The binder, an antibody Fv, covers a patch of helices and loops on a YopX protein domain-containing protein from Pseudomonas. The helices present hydrophobic side chains mixed with acidic ones, and a neighboring loop carries prolines and basic residues. All structures and binding effects described here come from prediction, not from laboratory measurement.

Target sequence: MKNQDKTIRKLATQRVASIFNTPIDTFNESSVFGRDLKATRPPGLFRKNEYDVIEGDILDVCTREKYKSIIAGKLTIYTVGDYCNHMIEYYKANPKDVVKTLKADSLDPDLG

Starting Fv: VH: EVQLVESGGGLIQPGGSLRLSCVVSGFTYERDKMSWIRQAPGKGLEWVSVIELVFPPIYADSVKGRFTISRDSSQNTLYLQMNSLRAEDTAVYYCARNNGVFDAWGQGTLVTVSS VL: DIQMTQSPSPLSASVGDRVTITCQASQDIDIFVNWYQQKPGKAPKLLIHDASNLEAGVPSRFSGSGSGTDFTFTISSLQPEDIATYYCQQDLEYPYTFGGGTKVEIK

Predicted complex (target, then binder):
Amino acid sequence: MKNQDKTIRKLATQRVASIFNTPIDTFNESSVFGRDLKATRPPGLFRKNEYDVIEGDILDVCTREKYKSIIAGKLTIYTVGDYCNHMIEYYKANPKDVVKTLKADSLDPDLG
Amino acid sequence: EVQLVESGGGLIQPGGSLRLSCVVSGFTYERDKMSWIRQAPGKGLEWVSVIELVFPPIYADSVKGRFTISRDSSQNTLYLQMNSLRAEDTAVYYCARNNGVFDAWGQGTLVTVSS
Amino acid sequence: DIQMTQSPSPLSASVGDRVTITCQASQDIDIFVNWYQQKPGKAPKLLIHDASNLEAGVPSRFSGSGSGTDFTFTISSLQPEDIATYYCQQDLEYPYTFGGGTKVEIK
């Protein structure tokens, strides 16, 4: 449903704004992770950075079979729009995981 | 107990292509980032490329458009496809685990580009 | 791109000497520098991460310090097995870049 997709897109955009600690109006769906939304520290073992959190969000909503596809290098997230579309796609299969990942205290019951 | 083993190096003429492989064992391959780093004979280290799980690969400007990094997690293998090879690509190529630092390296495979 | 300038470029010292290698970044990189040792014919080995954190199993004679743009790597008492080339490397942003290396030799 278009209304459901719009709600998930809004929540996903809010999640990205929260991760990068920036106002939601400083970026849009064409904004590129790395170029336009930059981490404040290197990625790595010792402390997760903003890119690591985005990666975790993507992985946390996947089915087990899709997770294997990601590890095989078949998924690429470039923009904020790609992040949003991923959440919209996987809400259909894993609605509870998407709600949990986006830190939504409550979703509209119409989302399911 | 982490092991990284490169292969596929050799002698190639300028303009040629080679595909390097890196077989990974001894650790969980689920979320690790992997890089290729090269070292020309008698020279220093140069980072070449990184592959991440969900973000696009990133390349050094010197190889962008000519080299492609990829992985096959079912075979625990990292690849570097090198096209349009040049004399300046002559180096020992290392694969390395990129967990914020390069804490595990392979032994390297030599690529020589010479006519 | 962040340039890493390493000095001295070759270094000769006697066993027991205190050896100091410096690395300068072209911009502020906080503490995000790592130090590697490469012995002839071998792959590099990580010794120090984040300017000063010694890796497990690395002898205590190795140390690092610095922040911002100026970083120092020290061997407090040079041993024969420390003959190697040492590299600094920044990992704040891509492309990751290495210093030119310092080859340490025994007089």

Numbering runs sequentially along each chain rather than following an antibody scheme. Each mutant is built on and compared with the parent, the best design up to that point.

Light-chain D91E changes a CDR-L3 aspartate that rests against target P42. Predicted affinity climbs, and this mutant becomes the parent. The glutamate keeps P42 and forms a salt bridge with target R47, probably thanks to its longer reach. Light-chain F32 also meets R47, while heavy-chain R31 loses target L59 and D60, and heavy-chain L53 loses target I71.

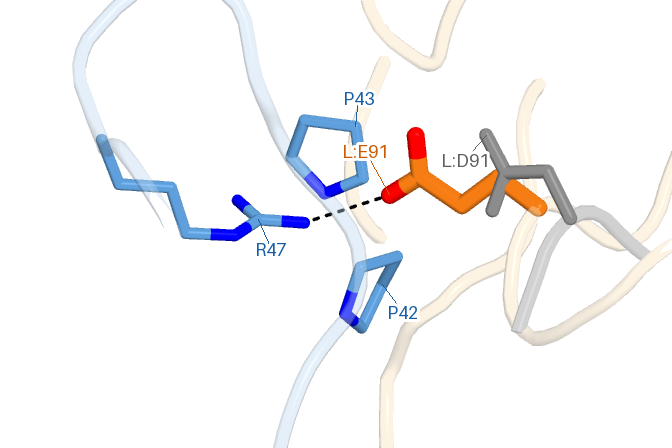
Light-chain D91E by target P42, P43 and R47, with the old side chain gray, the new one orange and the target blue. The close-ups each come from a single predicted structure, whose polar contacts are dashed; the text goes by what most predictions agree on, which may be fewer bonds.

Heavy-chain N99S shortens a CDR-H3 residue that only grazes target P43, G44 and L45. The mutant is predicted to bind about as strongly as the parent, which stays. Serine still brushes G44 and L45, so the swap seems to cost little.

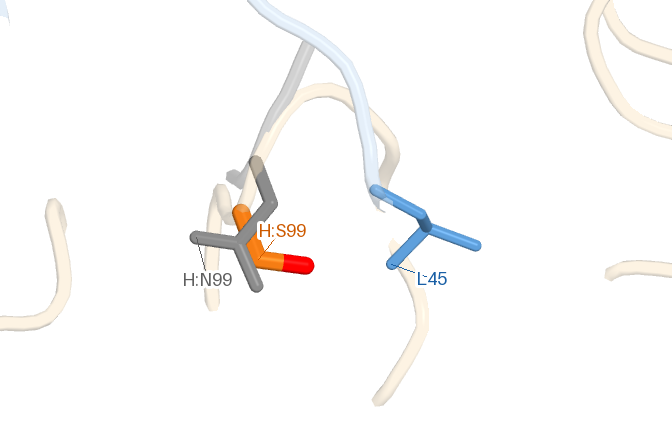
Heavy-chain N99S near target L45.

Heavy-chain G100M + light-chain D50S replaces a glycine that skims target P43 and a CDR-L2 aspartate salt-bridged to target R47. Predicted affinity goes down sharply, and the pair is dropped. The model cannot place this mutant reliably. The lost charge pair or the added bulk could be responsible.

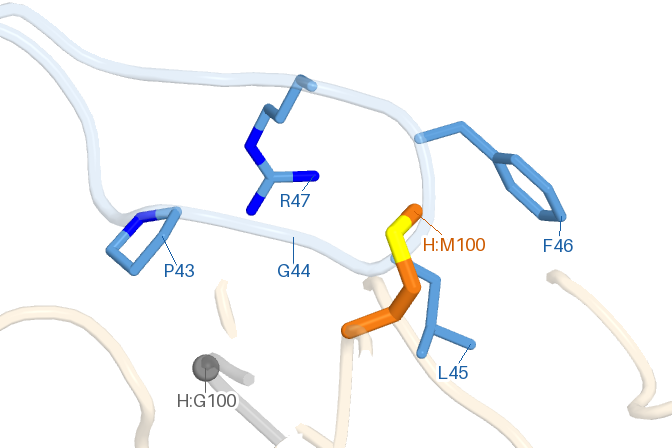
Heavy-chain G100M laid onto the parent's pose, beside target P43 through R47.

Heavy-chain V101I enlarges a CDR-H3 valine with no lasting hold on the target. On its own it appears roughly neutral for predicted binding, and is not kept. Heavy-chain L53 picks up target L59 and I70, but the isoleucine itself finds no stable partner.

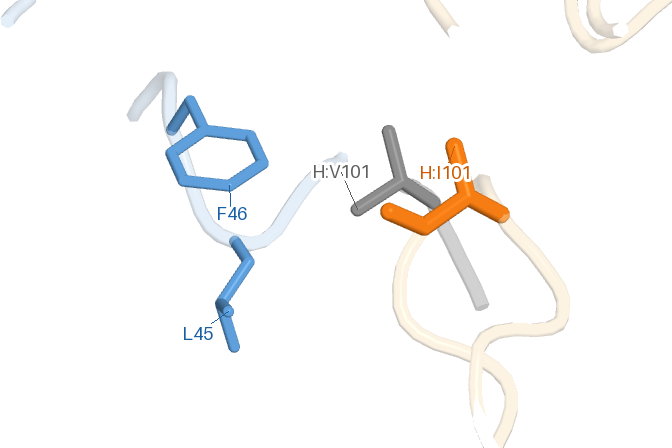
Heavy-chain V101I near target L45 and F46.

Heavy-chain V54I + light-chain E91S alters both sides of the interface. The CDR-H2 valine lies against target E55 and I58 and makes a backbone hydrogen bond with target I77; the glutamate contacts target P42 and R47. The mutant is predicted to bind much more tightly and becomes the parent. Isoleucine keeps the valine's contacts and adds packing with target I54 and I77, while heavy-chain L53 engages target L59, I70 and I71. Serine keeps P42 but gives up the R47 salt bridge, which is evidently dispensable here. Fuller hydrophobic packing may help, but neither mutation can be credited alone.

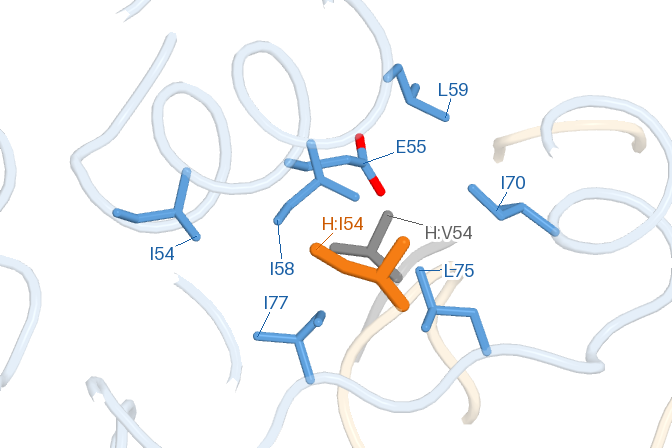
Heavy-chain V54I among target I54, E55, I58 and I77.

Light-chain F32I + D50W removes a CDR-L1 ring lying on target R41 and P42, along with the aspartate paired with target R47. The pair makes predicted binding far worse and is discarded. No dependable pose emerges. Losing either a flat packing surface or an acid beside this basic loop could be costly.

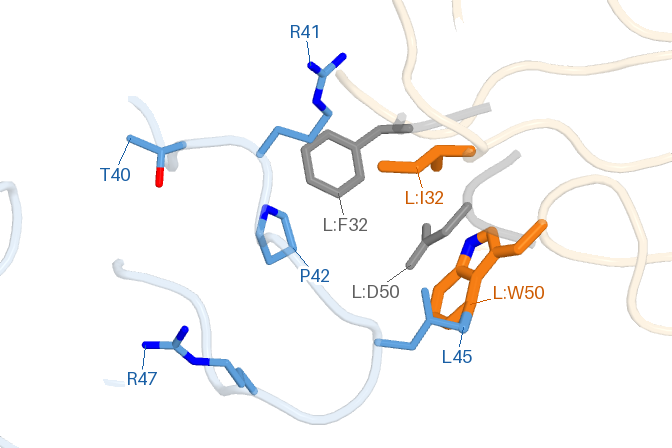
Light-chain F32I + D50W beside target R41, P42 and R47.

Heavy-chain I54Y puts an aromatic ring in place of the isoleucine nestled among target I54, E55, I58 and I77. Predicted affinity falls steeply, so isoleucine stays. The model finds no convincing complex. Tyrosine is probably too large for a site that accommodates valine or isoleucine.

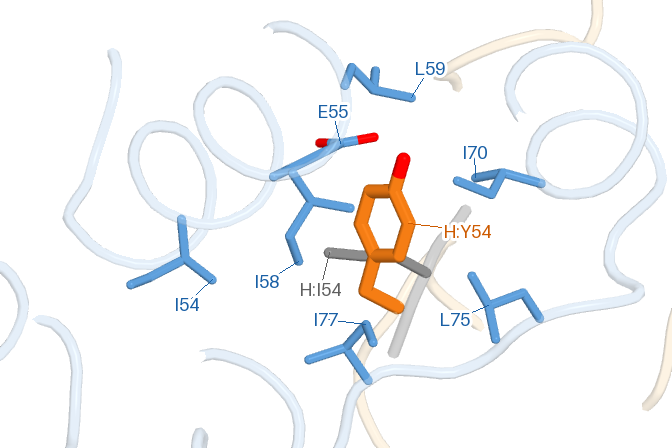
Heavy-chain I54Y among target I54, E55, I58 and I77.

Heavy-chain P56I replaces the CDR-H2 proline that sits against target T76 and Y78. The mutant is predicted to bind more weakly than the parent and is set aside. Isoleucine retains Y78 but loses T76. Proline's rigid ring may also help hold the loop in shape.

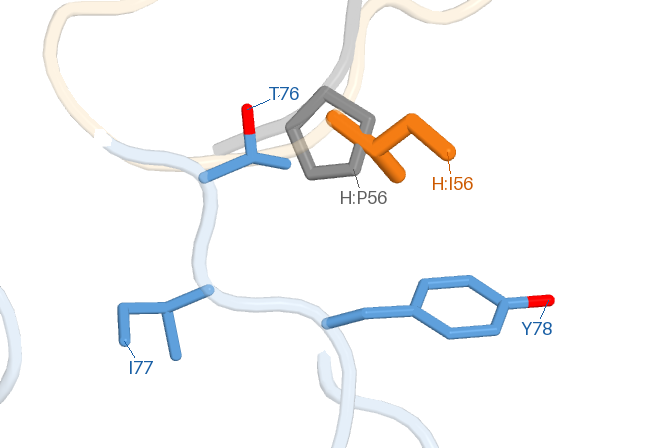
Heavy-chain P56I beside target T76, I77 and Y78.

Heavy-chain L53G strips away a side chain that contacts target E55, L59, I70 and I71. Predicted affinity goes down a long way, and leucine is retained. Glycine merely grazes E55, and heavy-chain I54 loses target I54. The likely cause is an uncovered hydrophobic patch, perhaps compounded by a floppier loop.

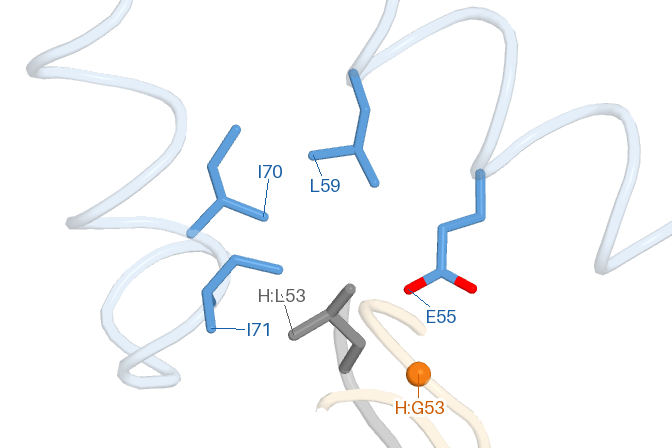
Heavy-chain L53G facing target E55, L59, I70 and I71.

Heavy-chain I54V + G100Y trims the isoleucine packed among target I54, E55, I58 and I77, and replaces a glycine that brushes target P42 and P43. Together they appear to favor binding in the model, and the mutant becomes the parent. The pose shifts. Valine keeps only E55 and the backbone bond to I77, while tyrosine lies against target R41 and P42 and hydrogen-bonds to target N49. Heavy-chain E30 gains a hydrogen bond to target Y67, heavy-chain S73 packs against target I71, and light-chain F32 reaches target P43. The tyrosine's new contacts are a plausible explanation, though it is not tested alone.

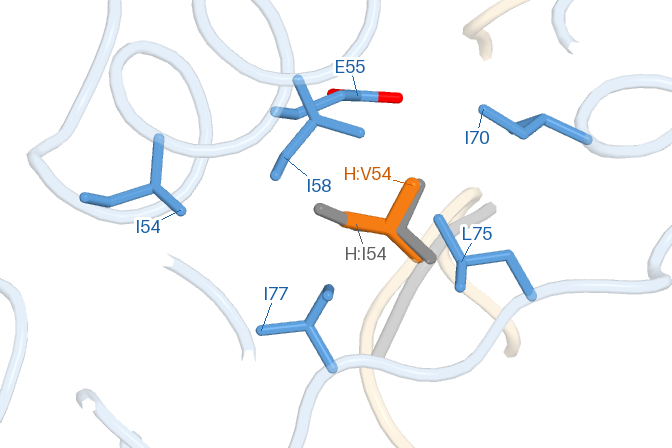
Heavy-chain I54V among target I54, E55, I58 and I77.

Heavy-chain V54Q + light-chain F32L changes the valine at target E55 and I77 and the ring covering target R41, P42 and P43. The mutant is predicted to bind far more loosely and is dropped. Its placement is uncertain. Glutamine may suit the largely hydrophobic site poorly, or leucine may be a poor substitute for the flat ring.

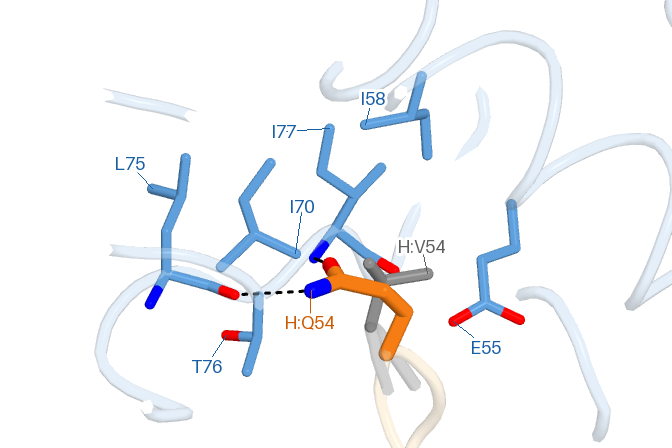
Heavy-chain V54Q near target E55, I58, I70 and I77.

Heavy-chain E30M + light-chain S91A removes two polar side chains. The CDR-H1 glutamate hydrogen-bonds to target Y67 and leans on target I71, and the serine now hydrogen-bonds to target R41. The pair makes predicted binding much worse and is not kept. Methionine just skims I71, alanine makes no lasting contact, and heavy-chain L53 and S73 lose contacts with target I70 and I71, respectively. The missing hydrogen bonds probably matter, although their shares cannot be separated.

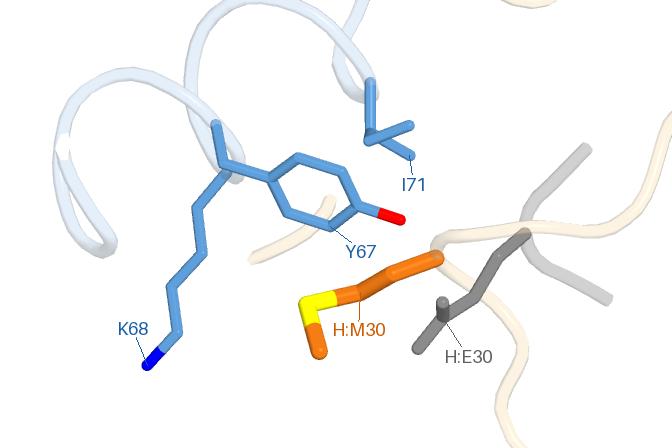
Heavy-chain E30M near target Y67, K68 and I71.

Heavy-chain R31K + F55T alters an arginine that lies on target L59, close to the like-charged target K48, and a phenylalanine packed against target F33, Y51 and I54. Predicted affinity drops heavily, and the parent stands. Lysine only brushes target E55, while threonine keeps F33 and Y51 but loses I54. Heavy-chain V54 gains other packing but loses its backbone bond to target I77, suggesting that CDR-H2 no longer seats as before. Either mutation could contribute.

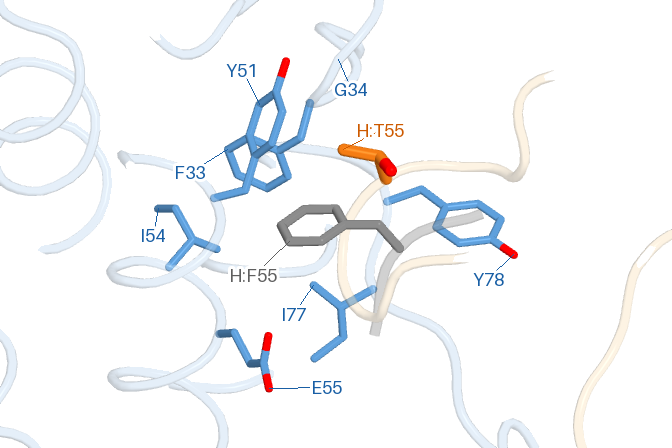
Heavy-chain F55T beside target F33, Y51 and I54.

Heavy-chain R31L takes the charge off that same residue by target L59 and K48. The mutant is predicted to bind far more weakly than the parent, so arginine stays. Leucine makes no lasting target contact, and any relief of repulsion from K48 fails to compensate. Arginine's reach, or its charge near the acidic target helix, may be what counts.

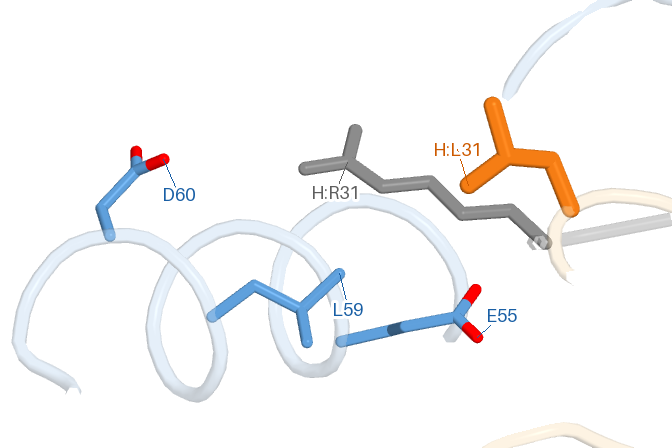
Heavy-chain R31L near target E55, L59 and D60.

Heavy-chain F55L + Y100D replaces two aromatics, one against target F33, Y51 and I54, the other against target R41, P42 and N49. Predicted affinity goes down sharply, and both rings are retained. With no trustworthy pose, lost aromatic packing at either site is only a plausible explanation.

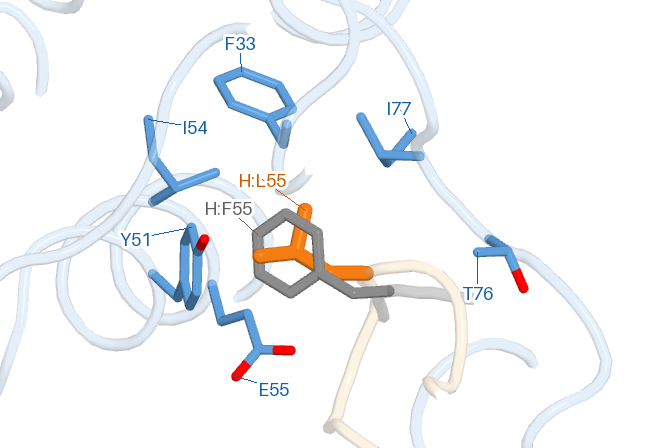
Heavy-chain F55L beside target F33, Y51 and I54.

Heavy-chain L53F enlarges the leucine on target E55, L59, I70 and I71. On its own it strongly disfavors predicted binding, and the parent stands. Phenylalanine touches the same residues, but heavy-chain E30 loses its bond to target Y67, heavy-chain S73 loses packing on target I71, and heavy-chain E52 ends up near the like-charged target E55. The bulkier ring may push its neighbors out of position.

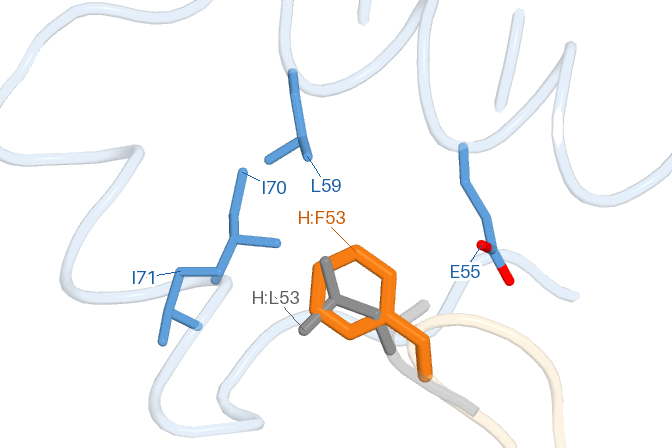
Heavy-chain L53F facing target E55, L59, I70 and I71.

The best design overall is the parent produced by heavy-chain I54V + G100Y. It differs from the start only by heavy-chain G100Y and light-chain D91S, has a confidently modelled interface, and is predicted to bind far better.

Final Fv: VH: EVQLVESGGGLIQPGGSLRLSCVVSGFTYERDKMSWIRQAPGKGLEWVSVIELVFPPIYADSVKGRFTISRDSSQNTLYLQMNSLRAEDTAVYYCARNNYVFDAWGQGTLVTVSS VL: DIQMTQSPSPLSASVGDRVTITCQASQDIDIFVNWYQQKPGKAPKLLIHDASNLEAGVPSRFSGSGSGTDFTFTISSLQPEDIATYYCQQSLEYPYTFGGGTKVEIK

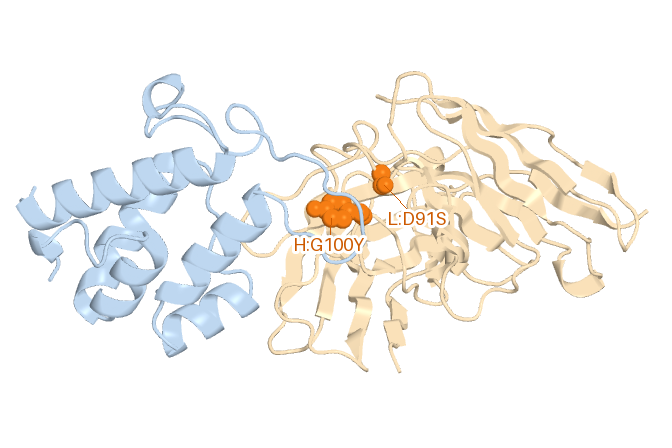
The final complex, with the target pale blue, the binder pale orange and side chains that differ from the start as orange spheres.

On the target's helical face, the predictions favor a closely fitted hydrophobic CDR-H2. Heavy-chain 53 needs a leucine-sized side chain over target L59, I70 and I71, with glycine and phenylalanine both disfavored. Heavy-chain 54 takes valine or isoleucine, with its backbone bonded to target I77, but not tyrosine. Proline is preferred to isoleucine at heavy-chain 56, and arginine to leucine at heavy-chain 31. Heavy-chain F55 against target F33 and Y51, and heavy-chain E30 at target Y67, also look worth keeping, though they change only in pairs.

Along the target's R41 to N49 loop, the predictions favor aromatic packing backed by polar contacts, again mostly on the evidence of paired mutations. Heavy-chain Y100 and light-chain F32 cover target R41 and P42, while light-chain S91 hydrogen-bonds to R41 and light-chain D50 forms a salt bridge with it in the final pose. Conservative swaps at heavy-chain 99 and 101 make little predicted difference. The changes to avoid are those that hollow out or overfill the CDR-H2 contact, or strip rings and polar partners from around the basic loop.